Side chains at the interface of a nanobody and an MpsC domain

A phenylalanine near the end of the target chain presented its ring from a strand, in a site that also took in helices and charged loops. The target was the Na+-translocating membrane potential-generating system MpsC domain-containing protein from Bacillales, possibly a single domain of it, and the binder was a 126-residue nanobody. All structures and effects described here were computed rather than measured.

Target sequence: MTVSTSKLSQTIKKDLAYLYNRVNQEIYGTGVKKQRIETFDDRVIIFAQHKRVQALHMLSQNFHHLTISVDSALIVEFKSLFKGMIEDALHLKVRTILKDYDPVTEEACTIIYFEE

Starting nanobody: EVQLVESGGGLVQPGGSLRLSCAASGFSFSESYFIHWVRRAPGKGEELVARLSSEPPLTYYADSVKGRFTISADISKNTAYLQMNSLRVEDTAVYYCARLRLRYSGGDFVLVPEHWGQGTLVTVSS

Residues are numbered sequentially along each chain, without an antibody scheme. Every mutation was made in the binder, on the best design so far, called the current lead.

With R103P in CDR3, predicted binding went down sharply. The arginine had formed a salt bridge with target E116. The variant could not be placed reliably on the target, so contacts offered no explanation, although proline restricts the backbone and may have distorted the loop.

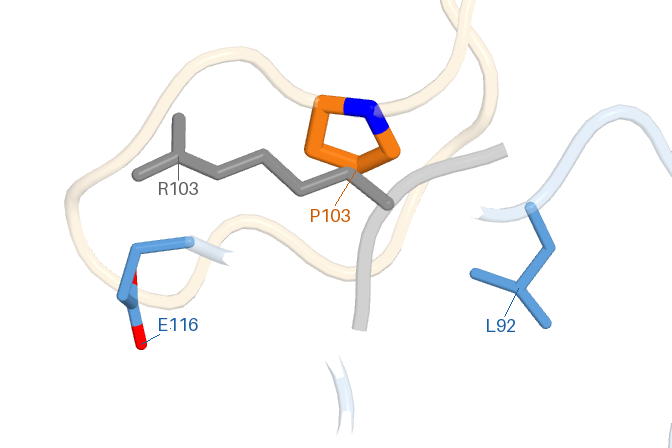
R103P near target L92 and E116, with the old side chain gray, the new one orange and target residues blue. Dashes in these pictures mark polar contacts in a single prediction; the discussion ignores those that don't recur across predictions.

Upon Y104R and V110P in CDR3, the complex was predicted to form far less readily. The tyrosine had lain against target F40, D42, R43, V44 and F114 and hydrogen-bonded to the backbone of F40 and R43, whereas the valine only grazed target L8. No dependable pose emerged, and either mutation could have been responsible.

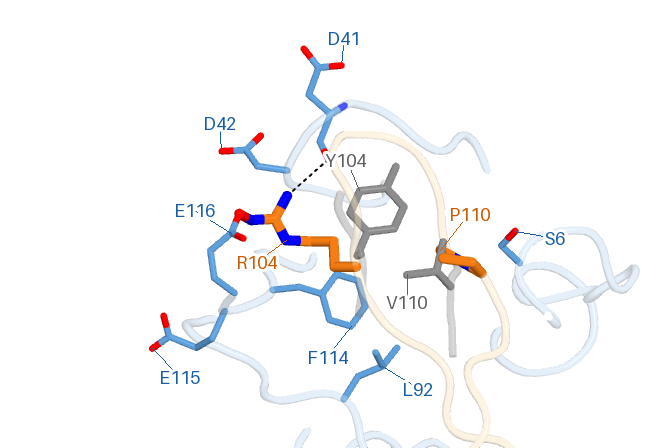
Y104R and V110P, with target residues including S6, D41, D42 and F114.

The binder with L102G fell far short of the current lead in predicted binding. Glycine kept this CDR3 position's backbone hydrogen bond with target H91 but lost the packing against target I12, L90 and L92. That hydrophobic patch probably needed a side chain to cover it, and glycine may also have loosened the loop.

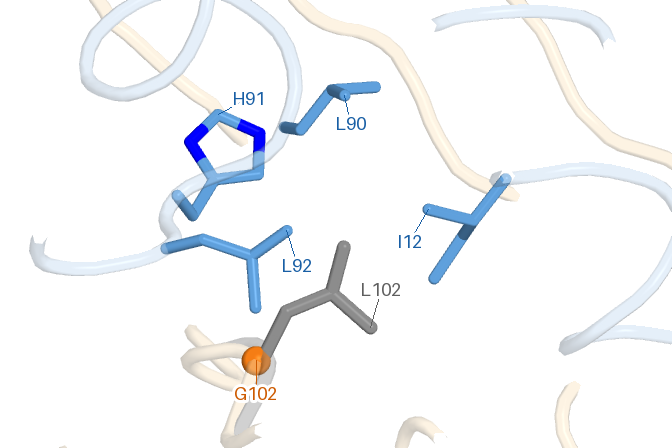
L102G beside target I12, L90, H91 and L92.

When the binder underwent R51L in CDR2 and R101S in CDR3, its complex was expected to form about as readily as before. The first mutation removed a salt bridge with target D15, and the second a contact with target H91. The binder shifted, bringing its P56 onto target T11 and its L58 onto target K7 and L8, which may have offset the losses. The starting design remained the current lead.

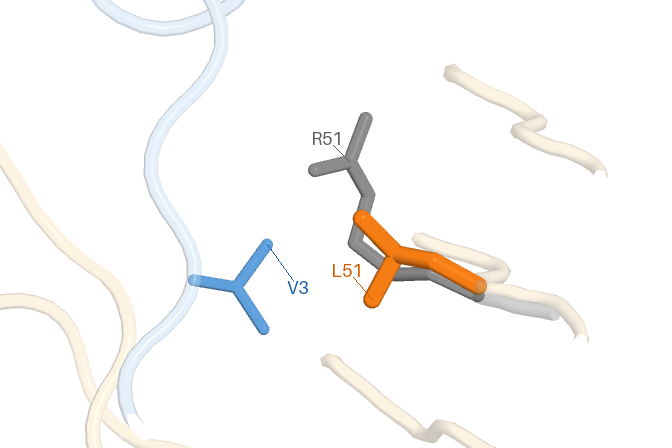
R51L near target V3, with the old binder laid onto the new pose.

With R101N made alone, predicted binding was better, and this variant became the current lead. Asparagine gave up the contact with target H91 and found no steady partner. Elsewhere, binder Y60, D63 and W116 gained packing against target L8, K7 and M1, respectively, so the benefit may have been indirect. The salt bridge from binder R103 to target E116 disappeared, suggesting that its loss alone did not explain R103P.

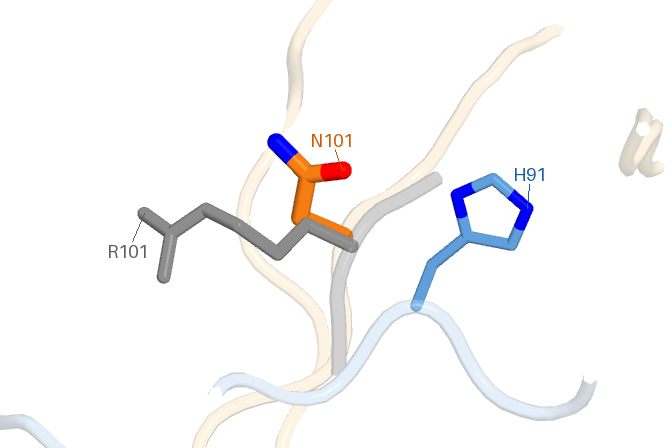
R101N beside target H91.

Swapping in Y104R alone gave a much weaker predicted binder. Arginine still hydrogen-bonded to the target backbone, at F40 and D41, but of the tyrosine's broad packing across target T39, F40, D42, R43, V44 and F114, only the F114 contact survived. A flexible, charged chain apparently could not replace a flat ring on this surface.

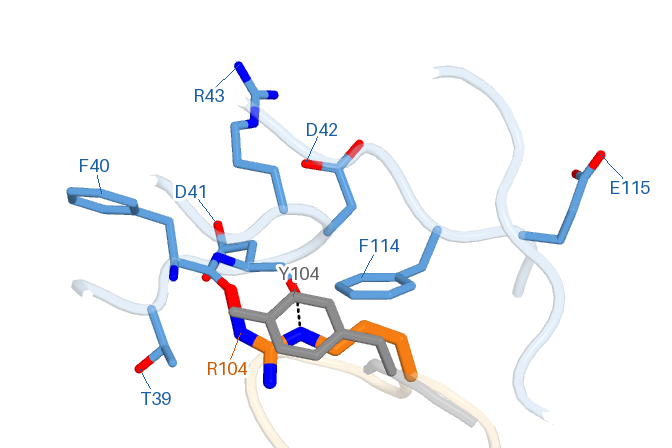
Y104R among target T39, F40, D41, D42, R43 and F114.

With Y104E and F109M together, computed binding dropped steeply. Binder F109 had rested against target S9, I12, L92 and F114, so this variant removed both CDR3 rings that met F114. Lost aromatic packing was a plausible cause, but the pose was too uncertain to interpret and the two effects could not be separated.

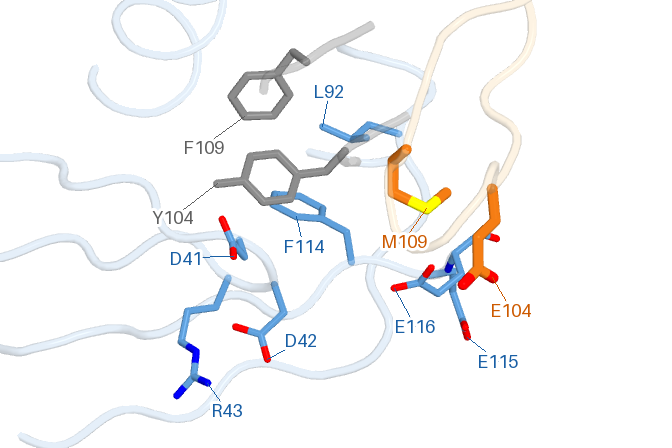
Y104E and F109M near target D41, D42, R43, L92 and F114.

Upon S53V in CDR2 and D108E in CDR3, the modelled complex formed more readily, and both mutations were carried forward. Valine replaced a hydrogen bond to the backbone of target A89 with nonpolar packing on that alanine. Glutamate lost the aspartate's hydrogen bond to target S9 and only brushed it. Binder S32 also gained a hydrogen bond to target H91, and binder F109 reached target L16. Better packing may have helped, but neither mutation was tested alone.

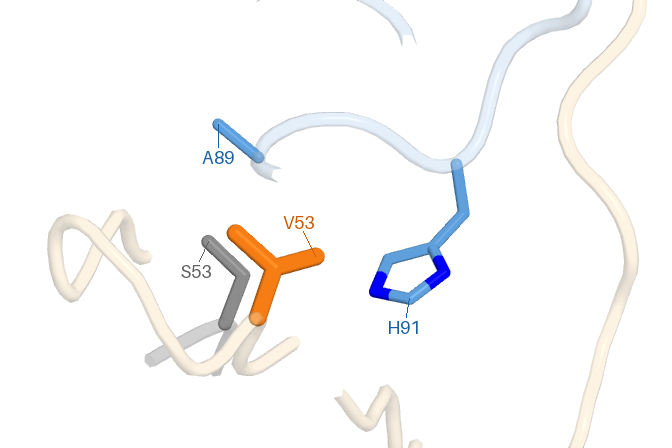
S53V beside target A89 and H91.

The binder with F109V and P113L in CDR3 was predicted to underperform the current lead by a wide margin. The phenylalanine had spanned target S9, I12, L16, L92 and F114, while the proline scarcely met target M1. Valine was probably too short for that hydrophobic surface, though no trustworthy pose was available and losing the proline could also have altered the loop.

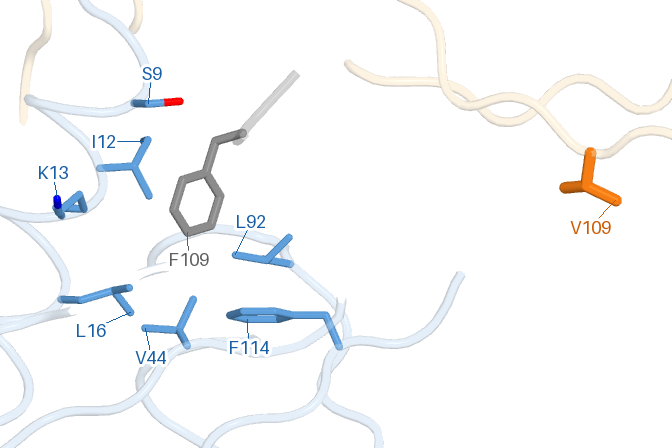
F109V among target S9, I12, L16, L92 and F114.

When the binder took on F34L in CDR1 and G107E in CDR3, its complex was expected to form less readily. Leucine kept the contact with target H91 and added target L90. Glutamate preserved the backbone hydrogen bond with target D41 and added contacts with target F40 and D41, but brought its negative charge close to that aspartate. Repulsion, or the loss of hydrogen bonds from binder S32 to target D88 and H91, may have outweighed these gains and new salt bridges elsewhere.

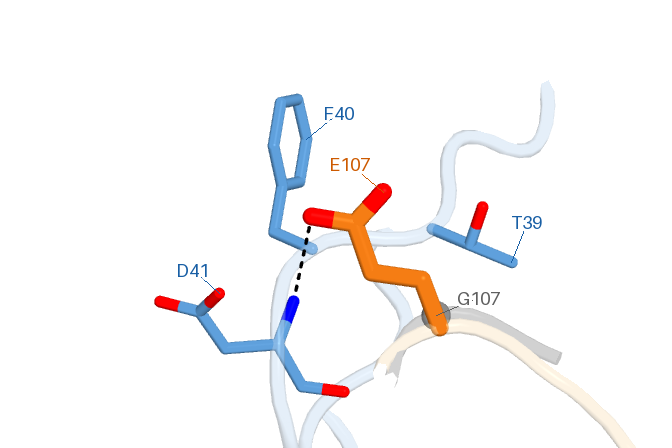
G107E beside target T39, F40 and D41.

With R51S and L100S made, predicted binding was far poorer. In the current lead, binder R51 hydrogen-bonded to the backbone of target L90, and binder L100 in CDR3 lightly touched target V3. Neither serine held a steady contact, the pose moved, and binder S32 and F34 lost their hold on target H91. The larger side chains may have supported the binding loops.

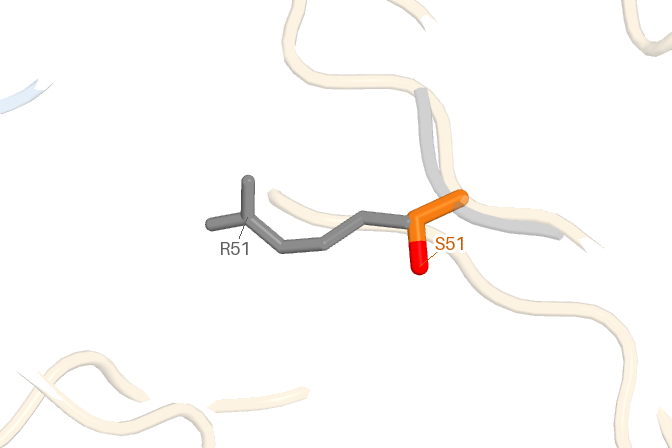
R51S, with the old binder laid onto the new pose.

Swapping in E55N in CDR2 and N101R in CDR3 gave a stronger predicted binder, which became the current lead. Position 55 remained at the fringe of target D88 and A89, and the restored arginine only skimmed target H91. Binder P56 exchanged contact with target A89 for target R22. These small changes did not explain the gain. Since removing R101 had helped earlier, either E55N supplied the benefit or the preference at 101 depended on its surroundings.

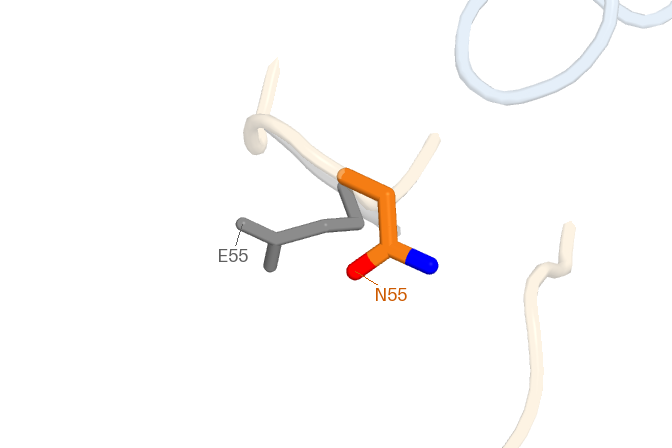
Close-up of E55N in the binder.

With Y104E and G107R, modelled binding fell a long way. The mutations replaced the broadly packed tyrosine and the glycine whose backbone paired with target D41, and no reliable pose resulted. The part played by G107R was unknown, but the outcome agreed with every other variant that put a charge at binder position 104.

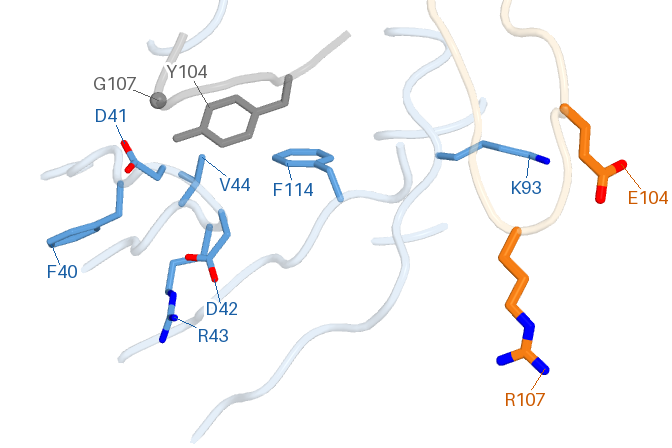
Y104E and G107R near target F40, D41, D42, R43, V44 and F114.

Upon P56L in CDR2, the complex was predicted to form less readily. Proline had fitted against target Y18, L19 and R22 on a helix, whereas leucine lay against target A89 instead, and the CDR1 contacts rearranged. The compact, rigid ring seemed better suited to the helical surface.

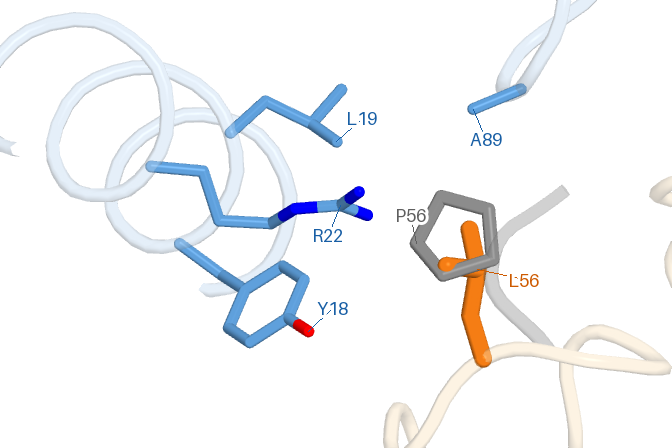
P56L with target Y18, L19, R22 and A89.

The binder with L58V and T59I in CDR2 trailed far behind the current lead in predicted binding. Leucine had covered target D15 and Y18, but the shorter valine hardly reached D15. Isoleucine lost the threonine's marginal contact with target T11. Reduced reach at position 58 was a likely cause, although the pair did not isolate it.

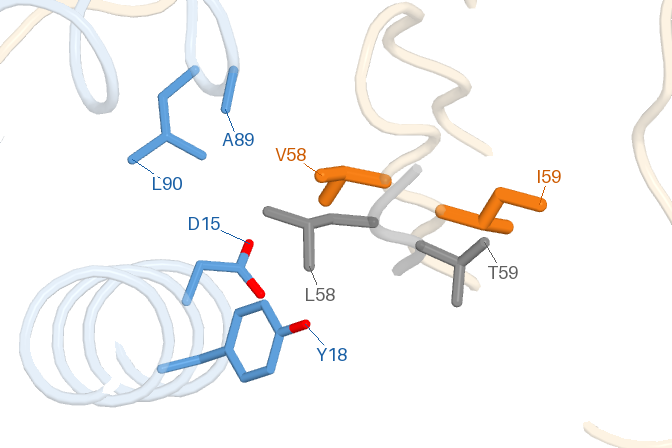
L58V and T59I with target D15, Y18, A89 and L90.

The best design overall was the variant produced by E55N and N101R, and its predicted binding was far better than that of the start. With position 101 back at arginine, it differed from the start by S53V, E55N and D108E.

Final nanobody: EVQLVESGGGLVQPGGSLRLSCAASGFSFSESYFIHWVRRAPGKGEELVARLVSNPPLTYYADSVKGRFTISADISKNTAYLQMNSLRVEDTAVYYCARLRLRYSGGEFVLVPEHWGQGTLVTVSS

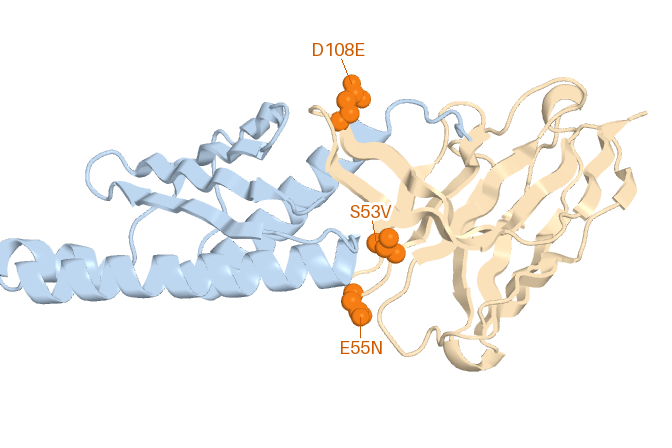
The final complex, with the target pale blue, the binder pale orange and side chains that differ from the start as orange spheres.

Taken together, the predictions favored an interface built around hydrophobic and aromatic CDR3 side chains: leucine at 102 against target I12 and L92, tyrosine at 104 across the target's T39 to V44 segment and F114, and probably phenylalanine at 109 against target I12, L16, L92 and F114. In CDR2 they favored proline at 56 on the helix bearing target Y18. On the evidence of paired mutations, they also favored leucine at 58, a small nonpolar residue at 53 against target A89, a neutral one at 55, and glycine at 107 beside target D41.

The predictions disfavored a charge at binder position 104, glycine at 102 and proline at 103. Less certainly, they disfavored shorter side chains at 58 and 109, serines at both 51 and 100, and an acidic side chain next to target D41.